# Designing a nanobody against prolyl 4-hydroxylase

The target is the Fe2OG dioxygenase domain of human prolyl 4-hydroxylase subunit alpha-1.

Target sequence: TAEELQVANYGVGGQYEPHFDFARKDEPDAFKELGTGNRIATWLFYMSDVSAGGATVFPEVGASVWPKKGTAVFWYNLFASGEGDYSTRHAACPVLVGNKWVSNKWLHE

Starting nanobody, numbered sequentially along its chain: QLQLVESGGGLVQAGGSMRLSCAASRNIEDLIMGWHRQAPGKQRELVAKIFEEMIEYADSVKGRFTISRDNTKNTVYLQMNSLKVEDTAVYYCAALDIETLREYWGQGTQVTVSS

The predicted pose of the binder on its target:
Amino acid sequence: TAEELQVANYGVGGQYEPHFDFARKDEPDAFKELGTGNRIATWLFYMSDVSAGGATVFPEVGASVWPKKGTAVFWYNLFASGEGDYSTRHAACPVLVGNKWVSNKWLHE
Amino acid sequence: QLQLVESGGGLVQAGGSMRLSCAASRNIEDLIMGWHRQAPGKQRELVAKIFEEMIEYADSVKGRFTISRDNTKNTVYLQMNSLKVEDTAVYYCAALDIETLREYWGQGTQVTVSS
């Protein structure tokens, strides 16, 4: 199953600290209100170009993706075993110039 | 704070070569370093990036451009060979500090490829 599309807007200075999209073992009540399992995968869609800043970064693997309108990033949050993949920790760097629009689609087990 | 200064841009004939340098004000070993470019009327696009031993290129420059760095000089290079008119753009050096999640951008250097 999938959550409804989530849309976010980041103005200059907008950012999102490092986090996981999946529920860790110490977060047993995650997604209880949705009635779904854990977030197995994430689609992140870039809906705008950003003149400077606003990169999505995965620090554990050293990956970065700069926003480009009409592109997407996809990753699995969980291993096949169902355990969380800690290498998918990610963050949104501050927007320096421009305006960042993104949408997320989270797929549940 | 990190300062980035690009150099090496200018006018070159199609088919020629040019090397850009990006001098950083501090050690770059733990940073994701990259070159981006912006052609007139277009959005800025990634050209190449390097982090540790991982290197990525835009499809349009593969085989023609090479990114490298010298950590002892805090400098990143972009060697551009077989230049085409469509490579004309302002080239920007960028750094991303994965610990602080801060991006730093240089002022850019103009590259003009004439036919």

All structures and outcomes here are computed, so each verdict reflects a predicted interface rather than a measured affinity.

## Variant 1

Problem: In the nanobody, p.Glu56Gln with p.Arg102Gln would impair recognition of the target. True?

Solution: True, predicted recognition is greatly impaired. Neither Glu56 in CDR2 nor Arg102 in CDR3 touches the target consistently in the starting design, so contacts do not explain the cost of removing their charges. The starting design remains the current lead.

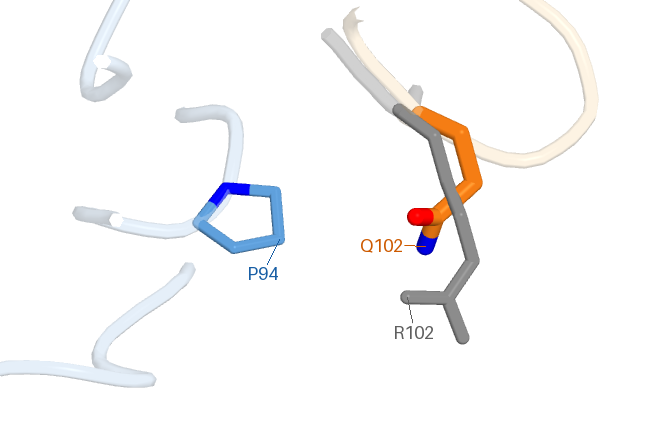
The binder's p.Arg102Gln beside target Pro94, with the old side chain gray, the new one orange and the target blue. Each close-up shows one of several predicted models, with close polar atoms joined by dashes; the text counts only contacts that most of the models share.

## Variant 2

Problem: Can I order p.Phe51Leu without worrying about losing binding?

Solution: No, predicted binding drops, and Phe51 stays. This CDR2 residue rests against target Gly62, whereas the leucine variant has no reliable bound structure. Glycine leaves its backbone accessible, and a flat ring may cover that surface better than a branched side chain.

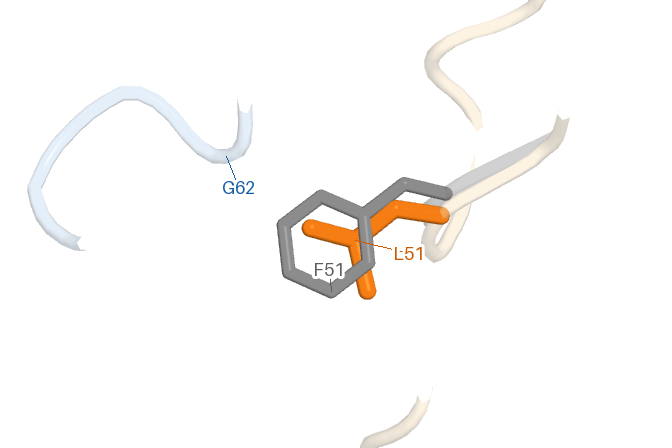
The binder's p.Phe51Leu with target Gly62.

## Variant 3

Problem: Would a variant with p.Ile32Leu and p.Phe51Leu bind more weakly than the current lead, or more strongly?

Solution: Much more weakly, by prediction, and neither is kept. In the lead, CDR1 Ile32 only grazes target Gly62, Ala63, Ser64 and Trp66, while Phe51 covers Gly62. The variant's placement is uncertain. It fares worse than p.Phe51Leu alone, suggesting that Leu32 adds a cost in this pairing.

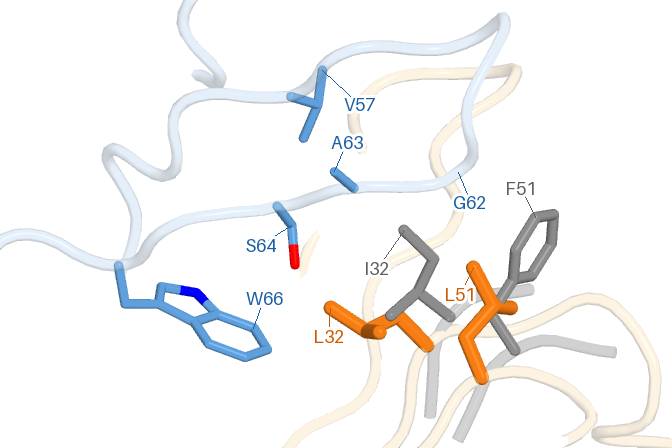
The binder's p.Ile32Leu and p.Phe51Leu with target Gly62, Ser64 and Trp66.

## Variant 4

Problem: Does a variant with p.Ile32Val and p.Lys49Leu bind more tightly than the current lead?

Solution: No, it is predicted to bind far less tightly, and the lead stands. Ile32 makes only glancing contact, but CDR2 Lys49 hydrogen-bonds to the backbone and side chain of target Ser64. A leucine side chain cannot do this. That may explain the lack of a dependable complex, although this pair alone cannot assign blame.

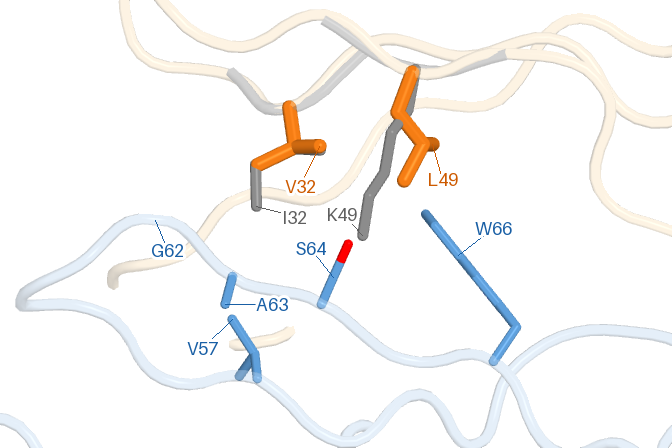
The p.Ile32Val and p.Lys49Leu variant laid onto the earlier pose, with target Ser64 and Trp66.

## Variant 5

Problem: Is this binder improved by p.Ile32Val?

Solution: It appears so: predicted binding improves, and this becomes the current lead. Where Ile32 brushes the target, the smaller Val32 packs against its Trp66. Binder Lys49 and Ala94 also gain contact with that ring, and binder Arg44 settles against target Ser51, although binder Leu96 loses target Cys93. Trimming a carbon may let the binder close around the tryptophan. The result also points to p.Lys49Leu as the trouble in variant 4.

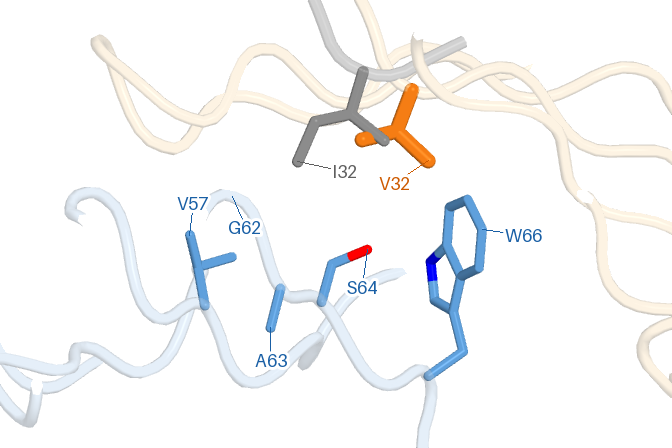
The binder's p.Ile32Val with target Gly62, Ser64 and Trp66.

## Variant 6

Problem: The replacement p.Leu96Met would impair recognition of the target. True?

Solution: True, modelled recognition is severely impaired, so the lead is unchanged. Binder Leu96, in CDR3, lies against target Val57 and Trp66. Methionine is also hydrophobic, yet yields no convincing bound arrangement. Its longer, flexible chain may fit this patch less well than a compact, branched one.

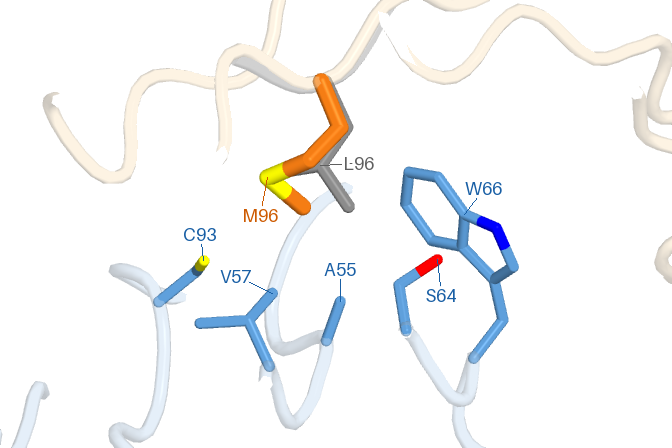
The binder's p.Leu96Met with target Val57 and Trp66.

## Variant 7

Problem: Can I order p.Leu96Trp with p.Glu103Arg without worrying about losing binding?

Solution: No, predicted binding drops sharply, and both are discarded. In the lead, CDR3 Glu103 hydrogen-bonds to the backbone of target Gly53, Gly54 and Ala55, and to Trp66. Arginine reverses its charge, while tryptophan adds bulk where binder Leu96 meets target Val57 and Trp66. Either could explain why the variant cannot be placed reliably.

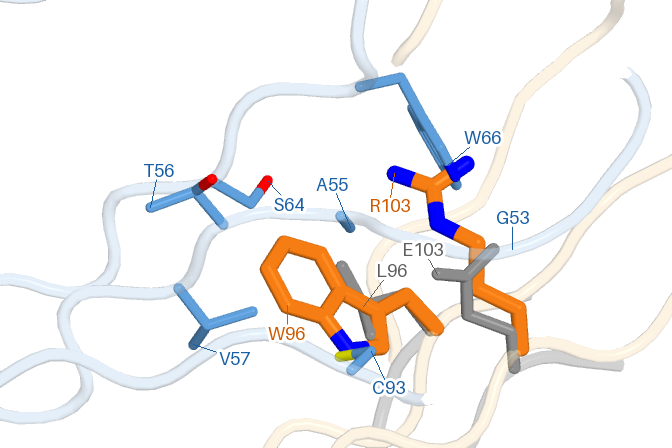
The p.Leu96Trp and p.Glu103Arg variant laid onto the earlier pose, with target Gly53, Val57 and Trp66.

## Variant 8

Problem: Would the p.Glu103Asp variant bind more weakly than the current lead, or more strongly?

Solution: Much more weakly, the prediction says, so Glu103 stays. Asp103 keeps the hydrogen bonds to target Gly53 and Trp66, but loses those to the Gly54 and Ala55 backbone, along with packing against Trp66 and Cys93. The charge is unchanged and the chain is one carbon shorter, which suggests that this site needs glutamate's reach.

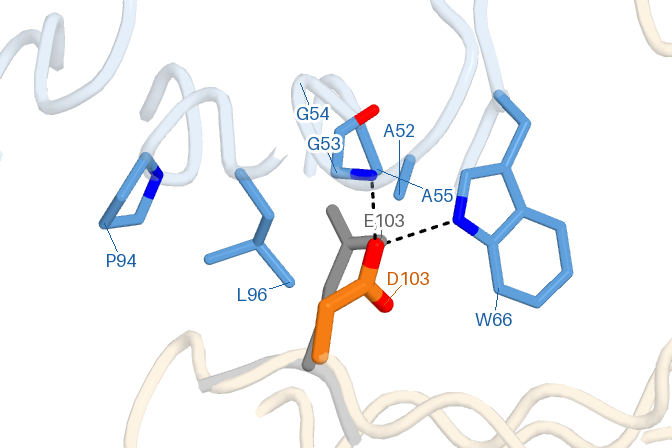
The binder's p.Glu103Asp with target Gly53, Gly54, Ala55 and Trp66.

## Variant 9

Problem: Does a variant with p.Asp30Gly and p.Val32Phe bind more tightly than the current lead?

Solution: No, computed binding is far looser, with no trustworthy complex, and neither is retained. In the lead's CDR1, Asp30 has no lasting target contact, while Val32 meets target Trp66. Phenylalanine may crowd that ring, and glycine may loosen the loop, but their effects cannot be separated.

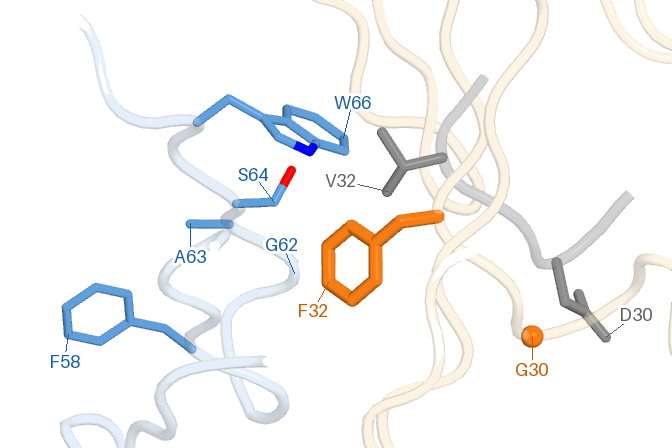
The binder's p.Asp30Gly and p.Val32Phe with target Phe58, Ser64 and Trp66.

## Variant 10

Problem: Is this binder improved by p.Leu96Ile with p.Leu101Val?

Solution: It appears so: predicted binding improves, and both join Val32 in the current lead. Binder residue 96 keeps target Trp66 and trades Val57 for Ala55. Also in CDR3, Val101 retains target Val57, Ala91 and Cys93 but gives up Pro18. Binder Lys49 loses its hydrogen bond to the side chain of target Ser64, keeping the backbone bond. Side chains that branch close to the backbone may sit more snugly on these target strands, though neither replacement can be credited alone.

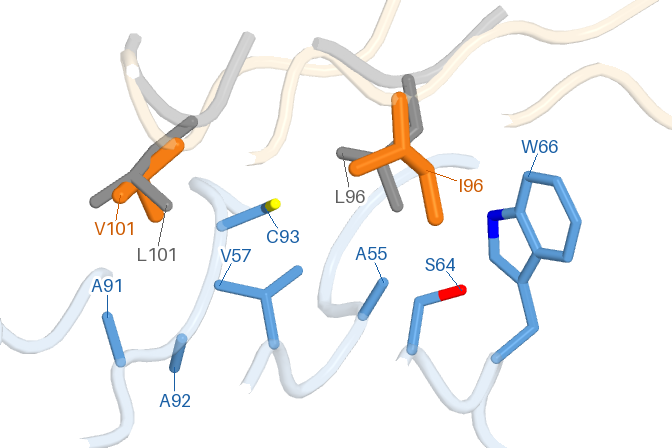
The binder's p.Leu96Ile and p.Leu101Val with target Ala55, Val57, Trp66, Ala91 and Cys93.

## Variant 11

Problem: The replacement p.Val101Met would impair recognition of the target. True?

Solution: True, predicted recognition suffers greatly, and Val101 stays. Met101 keeps target Val57 and Ala91 and reaches the loop residues Pro18 and Pro59, but loses Cys93. Binder Ile96 also loses target Ala55. The longer chain seems to gain loop contacts at the expense of a closer fit on the strands.

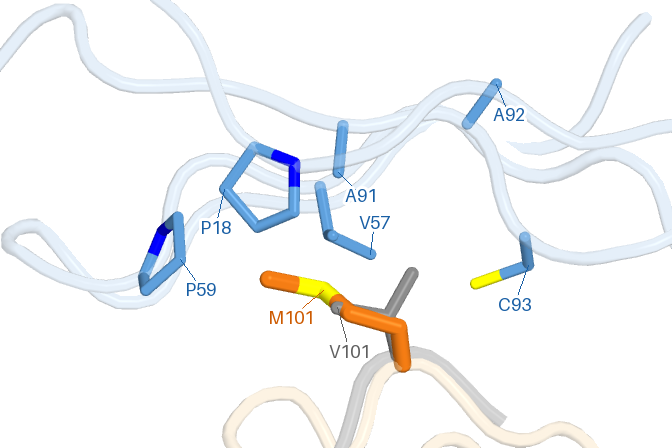
The binder's p.Val101Met with target Pro18, Val57, Pro59, Ala91 and Cys93.

## Variant 12

Problem: Can I order p.Lys49Gln without worrying about losing binding?

Solution: No, binding is expected to fall steeply, so the lead holds. Binder Lys49 hydrogen-bonds to the backbone of target Ser64 and lies against Trp66. Glutamine can also donate hydrogen bonds, but its variant finds no clear position on the target. Lysine's length, its charge or both probably matter.

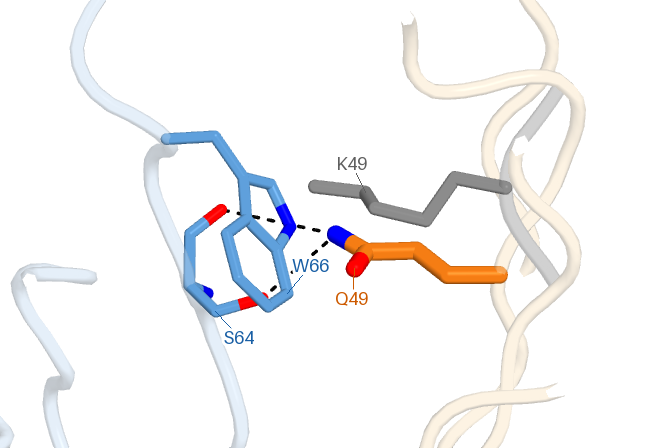
The binder's p.Lys49Gln with target Ser64 and Trp66.

## Variant 13

Problem: Would the p.Arg102Val variant bind more weakly than the current lead, or more strongly?

Solution: Probably neither: predicted binding is roughly equal, and the lead keeps Arg102. That arginine now rests on target Pro94, whereas valine only skims Cys93, and binder Ile96 loses target Ala55. Neither lost contact seems essential, so losing Ala55 is unlikely to explain variant 11 by itself.

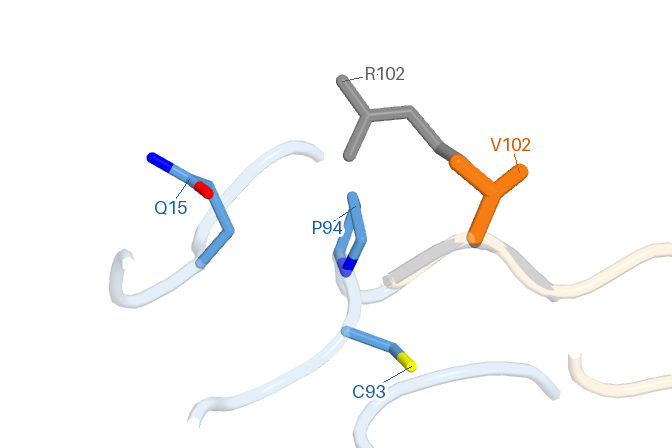
The binder's p.Arg102Val with target Gln15, Cys93 and Pro94.

## Variant 14

Problem: Does a variant with p.Val32Ile and p.Glu103Ile bind more tightly than the current lead?

Solution: No, far less tightly by prediction, and it is set aside. Ile32 undoes the earlier favorable replacement beside target Trp66. The Ile103 side chain cannot supply glutamate's hydrogen bonds to target Gly53, Gly54, Ala55 and Trp66. Both may contribute, but no credible complex emerges to show how.

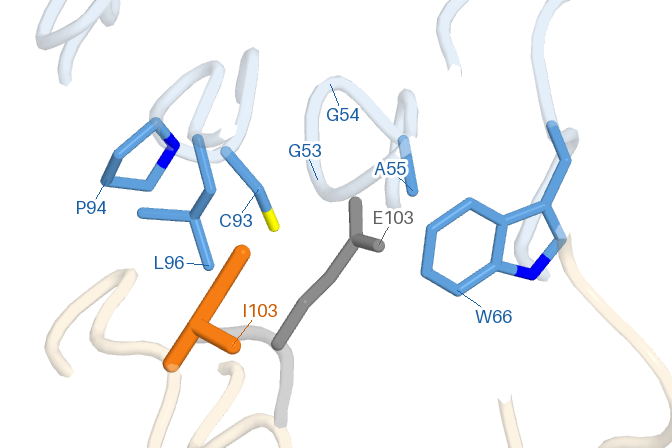
The binder's p.Glu103Ile with target Gly53, Gly54, Ala55 and Trp66.

## Variant 15

Problem: Is this binder improved by p.Gly34Val with p.Arg102Tyr?

Solution: It appears not: modelled binding worsens greatly, and the lead stands. CDR1 Gly34 lightly touches target Trp66, so a side chain there may obstruct the ring. Tyrosine could also fit poorly where binder Arg102 meets target Pro94, even though valine is tolerated. With the variant's placement unresolved, the cause stays open.

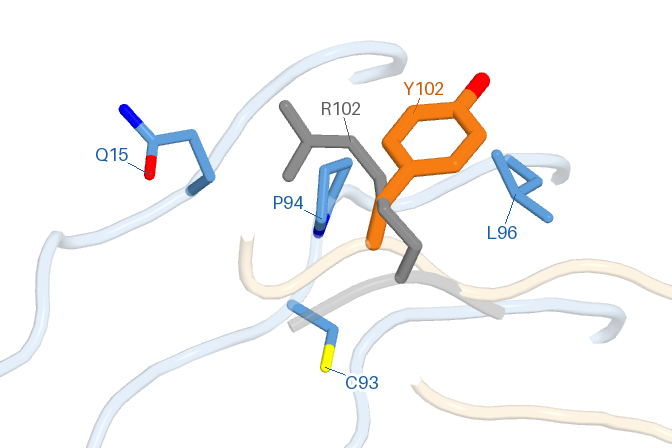
The binder's p.Arg102Tyr with target Gln15, Cys93 and Pro94.

## Variant 16

Problem: Combining p.Ile96Arg and p.Glu103His would impair recognition of the target. True?

Solution: True, predicted recognition is badly impaired, and neither goes forward. Arginine brings a long, charged chain where binder Ile96 packs against target Ala55 and Trp66. Histidine is unlikely to reproduce the bonds from Glu103 to the target backbone. Either could account for the absence of a well-defined complex.

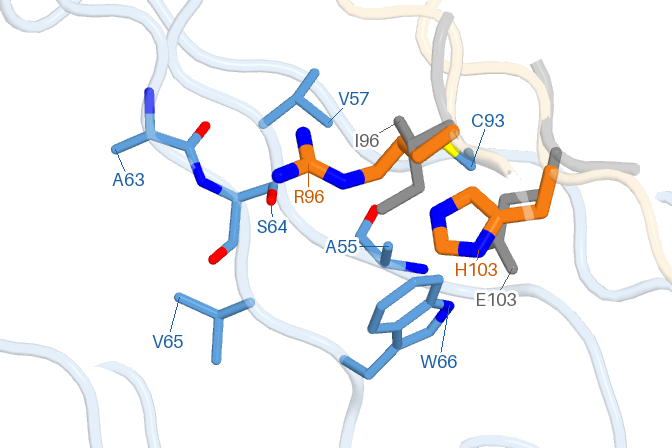
The p.Ile96Arg and p.Glu103His variant laid onto the earlier pose, with target Ala55, Trp66 and Cys93.

## Variant 17

Problem: Can I order p.Lys49Val without worrying about losing binding?

Solution: No, a large drop in binding is predicted, and Lys49 stays. The variant has no dependable bound structure. Valine lacks both the amine that bonds to target Ser64 and the long chain that meets Trp66. Together with the leucine and glutamine results, this suggests that neither hydrophobicity nor polarity alone suffices.

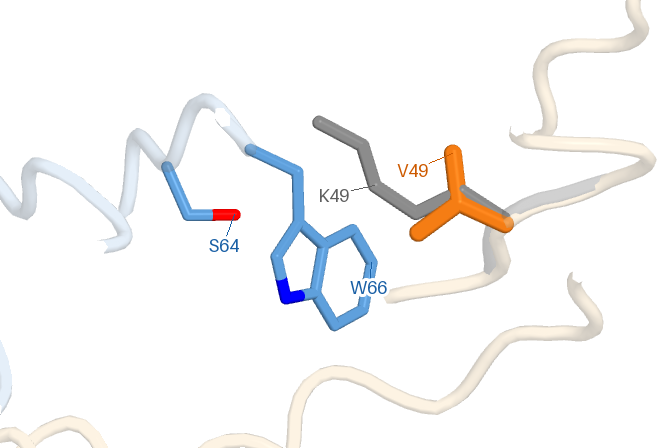
The p.Lys49Val variant laid onto the earlier pose, with target Ser64 and Trp66.

## Variant 18

Problem: Does a variant with p.Phe51Trp and p.Ala94Thr bind more tightly than the current lead?

Solution: No, it is computed to bind much less tightly, and both are dropped. In the lead, Phe51 covers target Gly62 and CDR3 Ala94 touches target Trp66. Both replacements add bulk and may overfill these contacts, but the variant's bound geometry is uncertain and neither is tested alone.

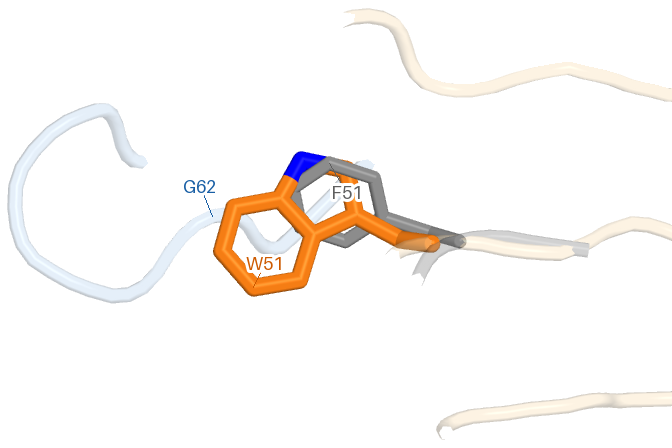
The binder's p.Phe51Trp with target Gly62.

## What this target wants

The best design is variant 10, which carries p.Ile32Val, p.Leu96Ile and p.Leu101Val. Its interface is modelled with confidence, and its predicted binding is far better than that of the starting nanobody.

Final sequence: QLQLVESGGGLVQAGGSMRLSCAASRNIEDLVMGWHRQAPGKQRELVAKIFEEMIEYADSVKGRFTISRDNTKNTVYLQMNSLKVEDTAVYYCAAIDIETVREYWGQGTQVTVSS

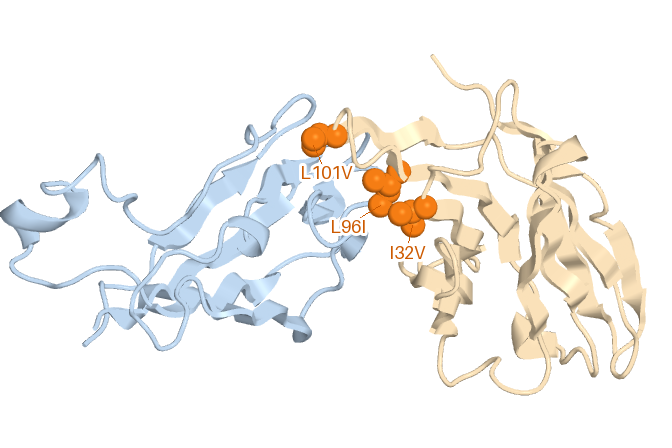
The final complex, with the target pale blue, the binder pale orange and the side chains that differ from the start as orange spheres.

The predictions favor a close fit around target Trp66, which is surrounded by binder Val32, Lys49, Ala94 and Ile96 and the framework residues His36, Leu46 and Trp105. They favor compact, branched hydrophobic side chains: valine at binder position 32, and Ile96 paired with Val101 against the target's strands.

They also favor long, charged side chains that reach the target backbone, namely binder Glu103 for Gly53 through Ala55, and binder Lys49 for Ser64. Binder Phe51 is preferred over leucine against target Gly62, while binder position 102 accepts arginine or valine. Binder Gln43, Arg44 and Ile98 make further contacts, but their preferences are untested.

The predictions argue against shortening Glu103, replacing Lys49, or putting methionine at binder position 96 or 101. Extra bulk near target Trp66 also looks unfavorable, although that evidence comes mostly from paired replacements.